User: What is the target, and which site are we looking at?

Model: The target is thialysine N-epsilon-acetyltransferase. The site spans a loop, the neighbouring strands and nearby helical surface. Every structure and binding effect discussed here is computed, not measured.

User: The binder is a nanobody, and both chains are numbered sequentially.

Target: MASVRIREAKEGDCGDILRLIRELAEFEKLSDQVKISEEALRADGFGDNPFYHCLVAEILPAPGKLLGPCVVGYGIYYFIYSTWKGRTIYLEDIYVMPEYRGQGIGSKIIKKVAEVALDKGCSQFRLAVLDWNQRAMDLYKALGAQDLTEAEGWHFFCFQGEATRKLAGK

Starting binder: QVKLEESGGGLVQAGGSLRLSCAASGRTFSISNMGWFRQTPGKERELVAAISLSSGSTHYADSVKGRFTISRDNAKSTVYLQMNSLKPEDTAVYYCAAYDYSTSKNYWGPGTQVTVSS

Does A50R/S55P, in the binder's CDR2, reduce its affinity for the target?

Model: Yes, predicted affinity decreases. The variant adds a long cation and a rigid proline, but neither it nor the starting design settles into a reliable pose, so contacts cannot explain the drop. The starting design remains the current lead.

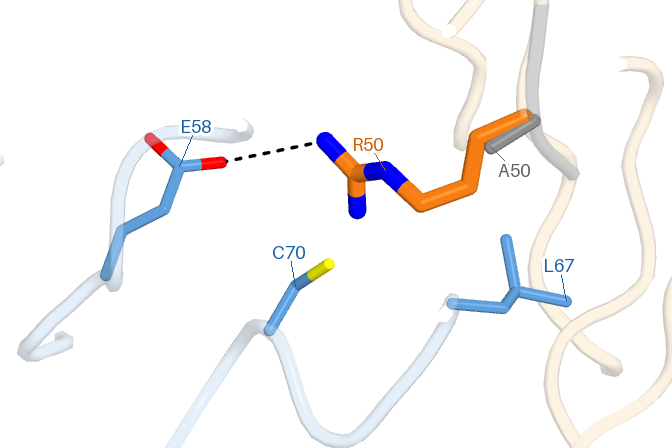
A50R near target E58, L67 and C70, with the old binder overlaid on the new pose (old side chain gray, new orange, target residues blue). Only one of the repeated predictions is pictured each time, with dashes for its possible hydrogen bonds; only those that persist from model to model count as bonds in the text.

User: What consequence does S54W/Y101D have for binding?

Model: Predicted binding becomes weaker. CDR2 gains a large ring and CDR3 trades one for an acid, yet the binder's placement stays uncertain. Neither mutation is kept.

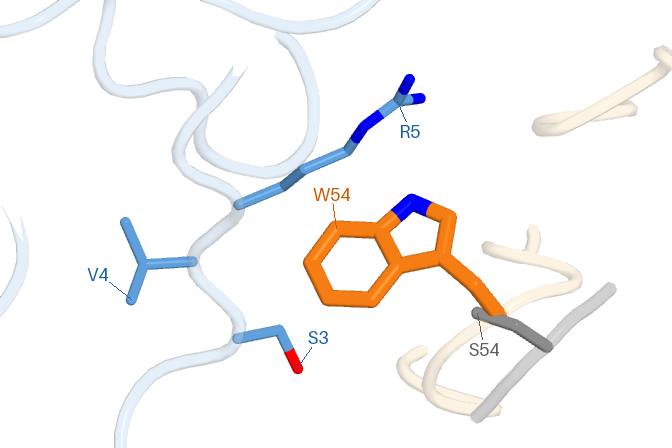
S54W near target S3, V4 and R5, with the old binder overlaid on the new pose.

User: Is S52N/S55Q predicted to bind less well than the current lead?

Model: Yes, weaker binding is predicted. Two CDR2 hydroxyls become longer amides, again with no dependable pose to interpret. The current lead stands.

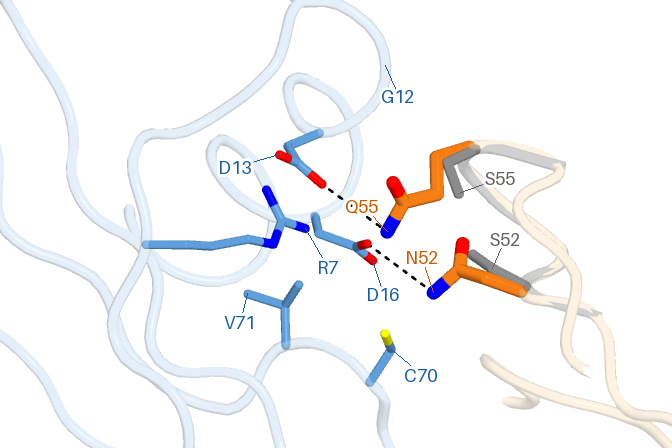
S52N/S55Q near target R7, D13, D16 and C70, with the old binder overlaid on the new pose.

User: With S52I/Y101N, is binding tightened or loosened?

Model: Greatly tightened, going by the predictions. A well-defined pose emerges, in which binder I52 rests against target E58 and C70, while binder N101 hydrogen-bonds to target D16. Isoleucine plausibly supplies nonpolar surface that serine lacks, and an amide can donate to the acid, though their contributions cannot be separated. This variant becomes the current lead.

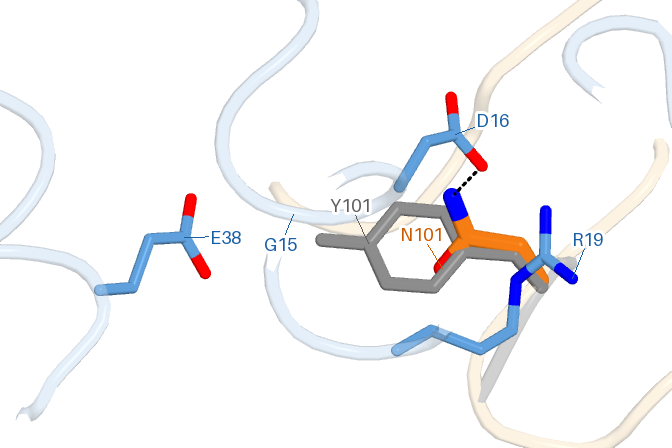
Y101N beside target G15, D16, R19 and E38.

User: Up, down, or flat: binding after M34T/I52L?

Model: Predicted binding is sharply down. In CDR1, threonine only grazes target L67, as methionine does. Binder L52 keeps target E58 and C70 and also reaches P61, but binder framework residues F37 and E44 lose target K65, including E44's salt bridge. Leucine's different branching may shift the binder, although M34T could be responsible. Both are dropped.

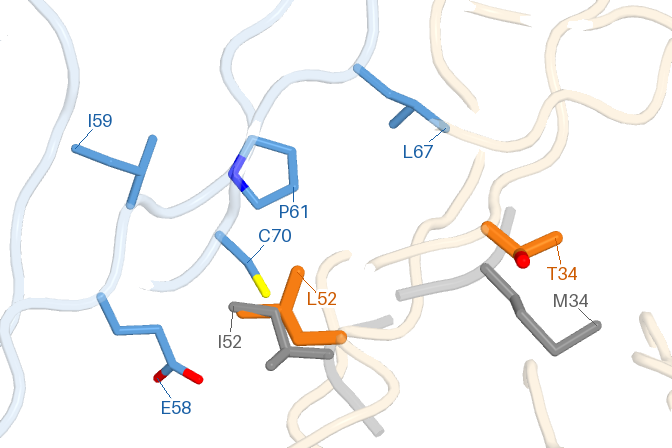
M34T/I52L with target E58, P61, L67 and C70.

User: If N101R/S104G were made, would you call the result a stronger or weaker binder?

Model: Stronger, as modelled. In place of asparagine's hydrogen bond, binder R101 forms a salt bridge with target D16 and lies along G15 and D16, a natural fit for a long, positive side chain. Binder position 104 has no lasting contact either way. Binder L47 also gains target P61, and binder S55 gains target K10. The salt bridge is the likeliest explanation, and both mutations enter the current lead.

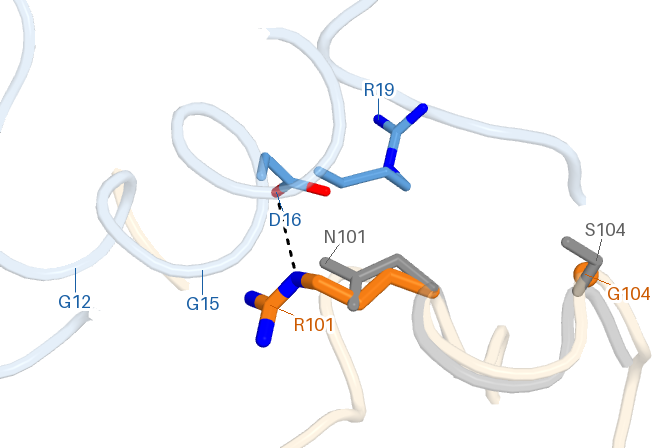
N101R/S104G with target G12, G15, D16 and R19.

User: Does R101Q/N106I reduce affinity?

Model: Yes, predicted affinity falls steeply, and the pose becomes uncertain. Glutamine lacks the charge that pairs with target D16. In the current lead, binder N106 touches target L66 and L67 and hydrogen-bonds to the L67 backbone, which an isoleucine side chain cannot do. Either loss could matter, and neither mutation stays.

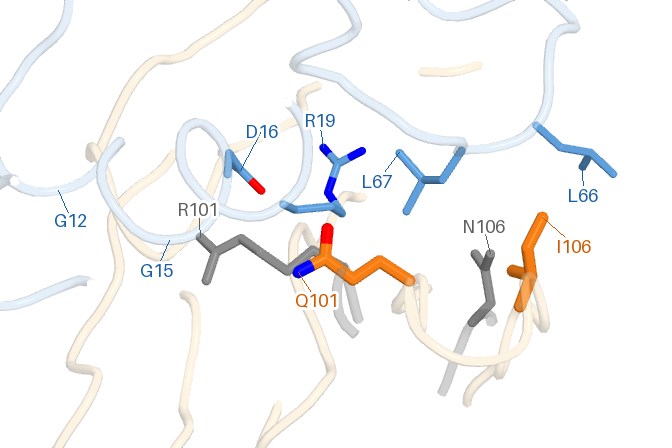
R101Q/N106I with target G15, D16, L66 and L67.

User: What does I52F/R101Y do to binding?

Model: Modelled binding becomes much weaker. Binder F52 spreads beyond target E58 and C70 onto I59, L60 and P61, while binder A50 loses P61, perhaps displaced by the ring. Binder Y101 covers target G15, D16 and R19 but forms no salt bridge. Broader contact need not mean a better fit, and the current lead holds.

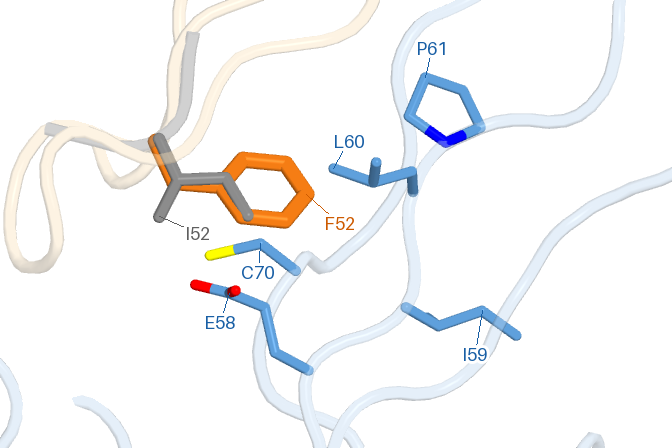
I52F against target E58, I59, L60, P61 and C70.

User: Is I52V/Y99K expected to bind less well than the current lead?

Model: Yes, far weaker binding is predicted, with no trustworthy pose. Valine shortens the side chain facing target E58 and C70. In CDR3, lysine replaces a ring that lies across target L67, G68 and P69, a largely nonpolar stretch that probably suits a charge poorly. The variant is set aside.

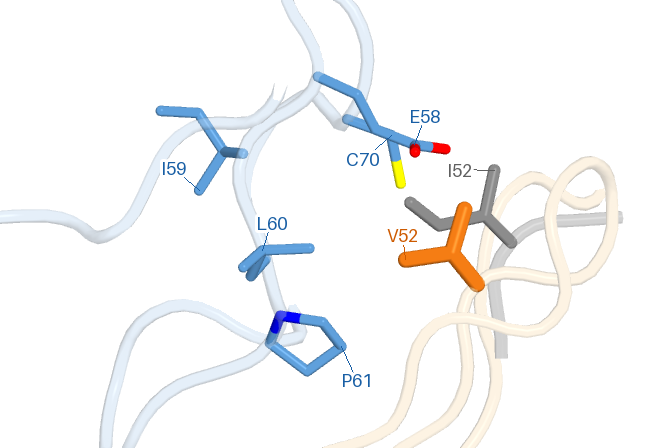
I52V near target E58, P61 and C70.

User: Does N33Y/R101S tighten or loosen binding?

Model: It loosens it considerably in the predictions. In CDR1, Y33 preserves asparagine's hydrogen bond to the target G68 backbone and its contact with C70, adding contact with P61, L67 and G68. Binder S101 still touches target G15 and D16, without the salt bridge, and binder F37 and E44 lose target K65. The added aromatic surface seemingly cannot offset losing both charge pairs, so the current lead is unchanged.

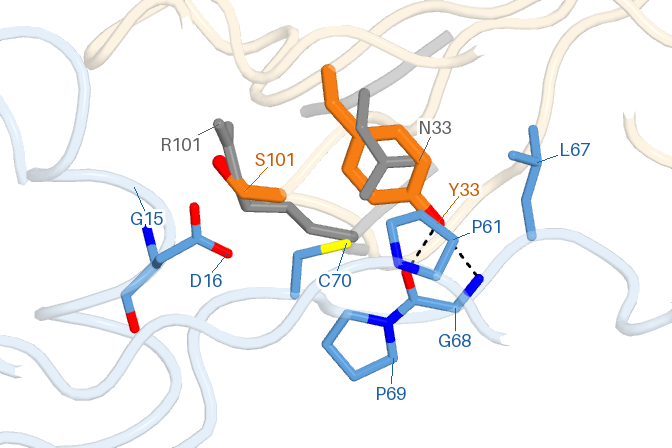
N33Y/R101S with target D16, P61, L67, G68 and C70.

User: Is binding up, down, or flat after F29S/S102Y?

Model: Up, by prediction. Binder position 29, in CDR1, has no persistent target contact before or after. In CDR3, Y102 just brushes target G15, R19 and E38, where serine has no steady contact, and binder S55 loses target R7. These small shifts do not clearly explain the gain. Both mutations join the current lead.

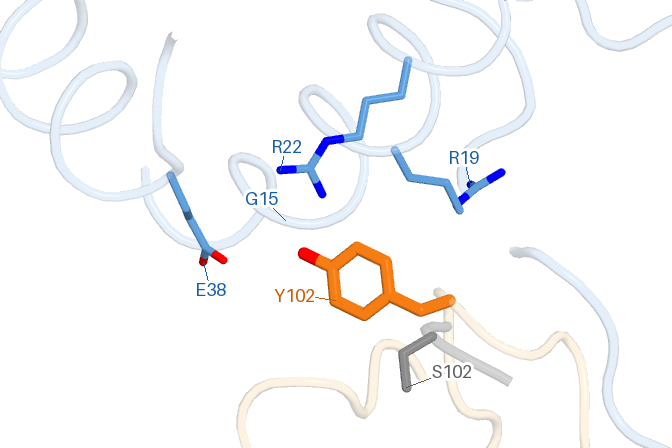
S102Y beside target G15, R19, R22 and E38.

User: Would T58G/R101Q make a stronger or weaker binder?

Model: A much weaker one is predicted, and its placement is unreliable. Binder T58 only skims target L60, though glycine could make CDR2 floppier. Binder R101 in the current lead pairs with target D16 and hydrogen-bonds through its backbone to R19. Both variants with glutamine here lose the pose, which suggests the charge matters without isolating it. Neither mutation is retained.

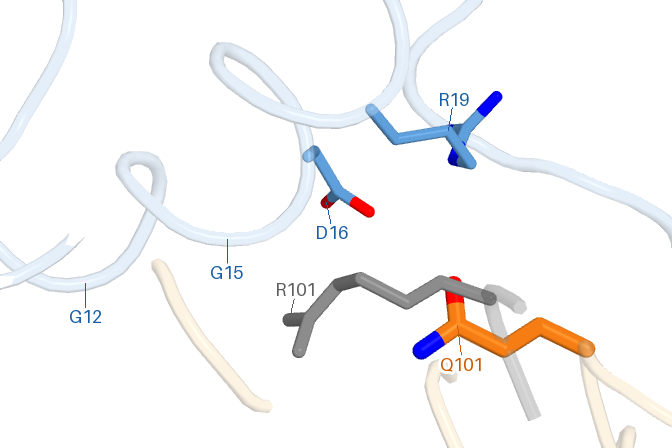
R101Q near target G12, G15, D16 and R19.

User: Does R101Y/K105L lower affinity?

Model: Yes, computed affinity decreases. Binder Y101 lies against target G15, D16 and R19, but the salt bridge and backbone hydrogen bond disappear, the probable cost. Binder position 105 stays out of steady contact, and binder S55 regains target R7. The drop is milder than with I52F/R101Y, hinting that F52 carries its own penalty, though the backgrounds differ. The current lead stays.

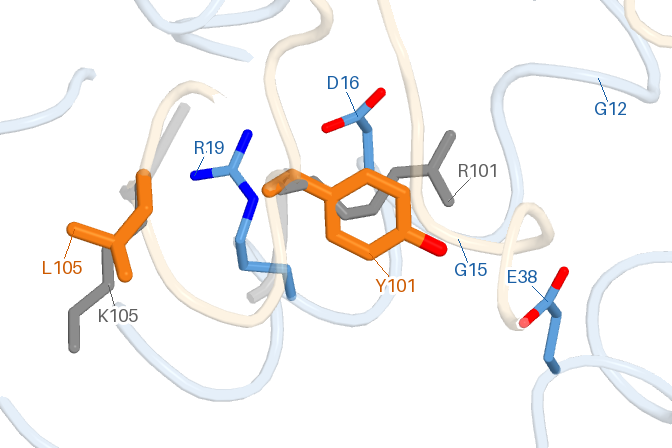
R101Y/K105L with target G15, D16, R19 and E38.

User: What consequence does S55P/S57H have?

Model: Predicted binding becomes far weaker. Binder P55 touches target R7, giving up serine's contact with K10 and hydrogen bond to E58. Binder H57 keeps serine's hydrogen bonds to target R5 and E58 and presses against both. However, binder S54 loses its bonds to target R7 and D13, so proline's constrained backbone or histidine's bulk may be distorting CDR2. Both are discarded.

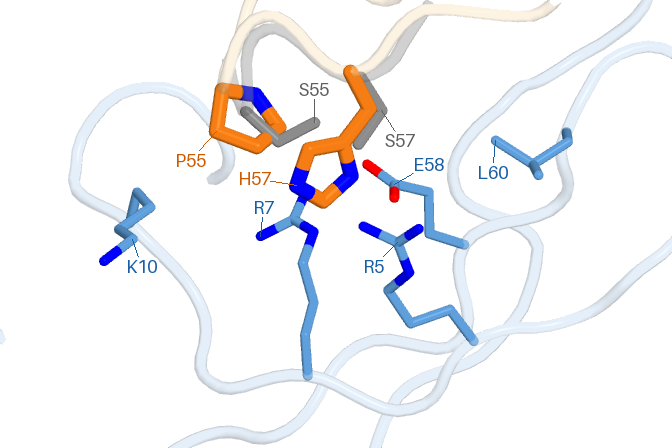
S55P/S57H with target R5, R7, K10 and E58.

User: Is poorer binding expected from I52F/S55T than from the current lead?

Model: Yes, much poorer binding is predicted, without a settled pose. Threonine retains a hydroxyl but adds a methyl where binder S55 meets target K10 and E58, and phenylalanine enlarges the side chain beside target C70. Crowding is a plausible cause, though either mutation could produce it. The current lead carries on.

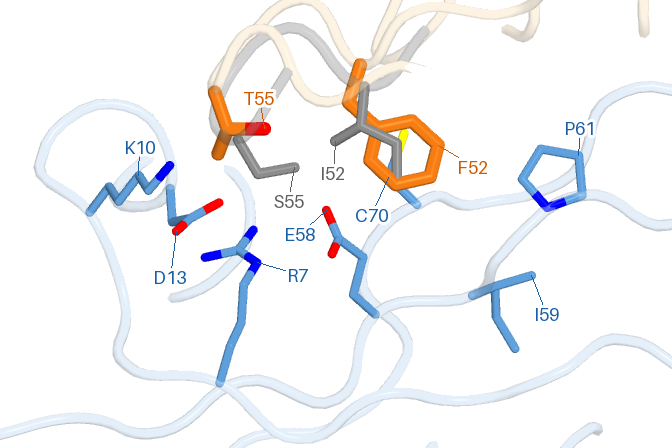
I52F/S55T near target K10, E58, P61 and C70.

User: With S54D/S57L, is binding tighter or looser?

Model: Far looser in the models, which no longer place the binder with confidence. Binder S54 nestles against target G12 and D13 and hydrogen-bonds to R7 and D13; aspartate might suit R7 but would probably repel D13. Leucine's side chain cannot replace binder S57's hydrogen bonds to target R5 and E58. The serines stay.

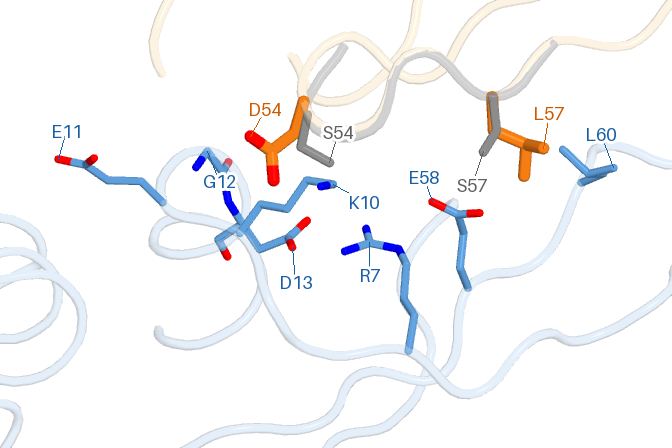
S54D/S57L near target R7, D13 and E58, with the variant overlaid on the earlier design's pose.

User: Up, down, or flat for binding after S32W/M34I?

Model: Steeply down, as computed, and the pose is no longer dependable. Binder S32 only lightly meets target D16 and C70, and binder M34 lightly meets target L67, so lost contacts explain little. Tryptophan may be too large, or isoleucine may disturb the support beneath CDR1. Neither is adopted.

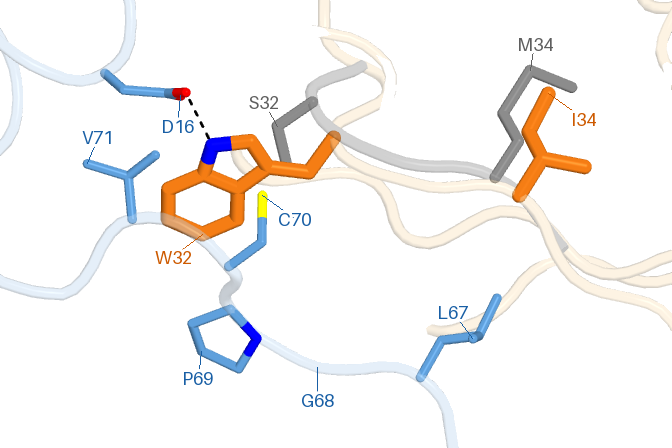
S32W/M34I near target D16, L67, G68 and C70.

User: Which design is best overall?

Model: The one carrying F29S/S52I/Y101R/S102Y/S104G. It has a confidently modelled interface and is predicted to bind far better than the starting design.

Its sequence: QVKLEESGGGLVQAGGSLRLSCAASGRTSSISNMGWFRQTPGKERELVAAIILSSGSTHYADSVKGRFTISRDNAKSTVYLQMNSLKPEDTAVYYCAAYDRYTGKNYWGPGTQVTVSS

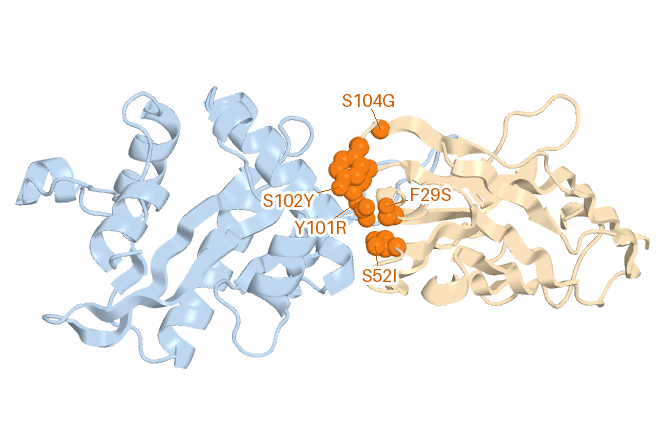
The final complex, with the target pale blue, the binder pale orange and side chains that differ from the start as orange spheres.

User: What does this target want from a binder?

Model: Since the mutations come in pairs, single-position preferences are inferences. The predictions favor a long cation at binder position 101, where arginine pairs with target D16, and isoleucine at 52, against target E58 and C70. They also favor small hydrogen-bonding serines at binder positions 54, 55 and 57, among the charges of target R5, R7, K10, D13 and E58.

The target loop from P61 to C70 takes mostly nonpolar contact, from binder F37, L47, A50, H59, A97, Y99 and W108. Binder N33 and N106 supply amides for its backbone, and binder E44 supplies an acid for target K65.

The predictions argue against neutralizing binder R101, resizing or reshaping I52, replacing the CDR2 serines, putting a charge at 99, or adding large rings at 32 or 33. They favor preserving the salt bridges and hydrogen bonds over simply touching more of the target.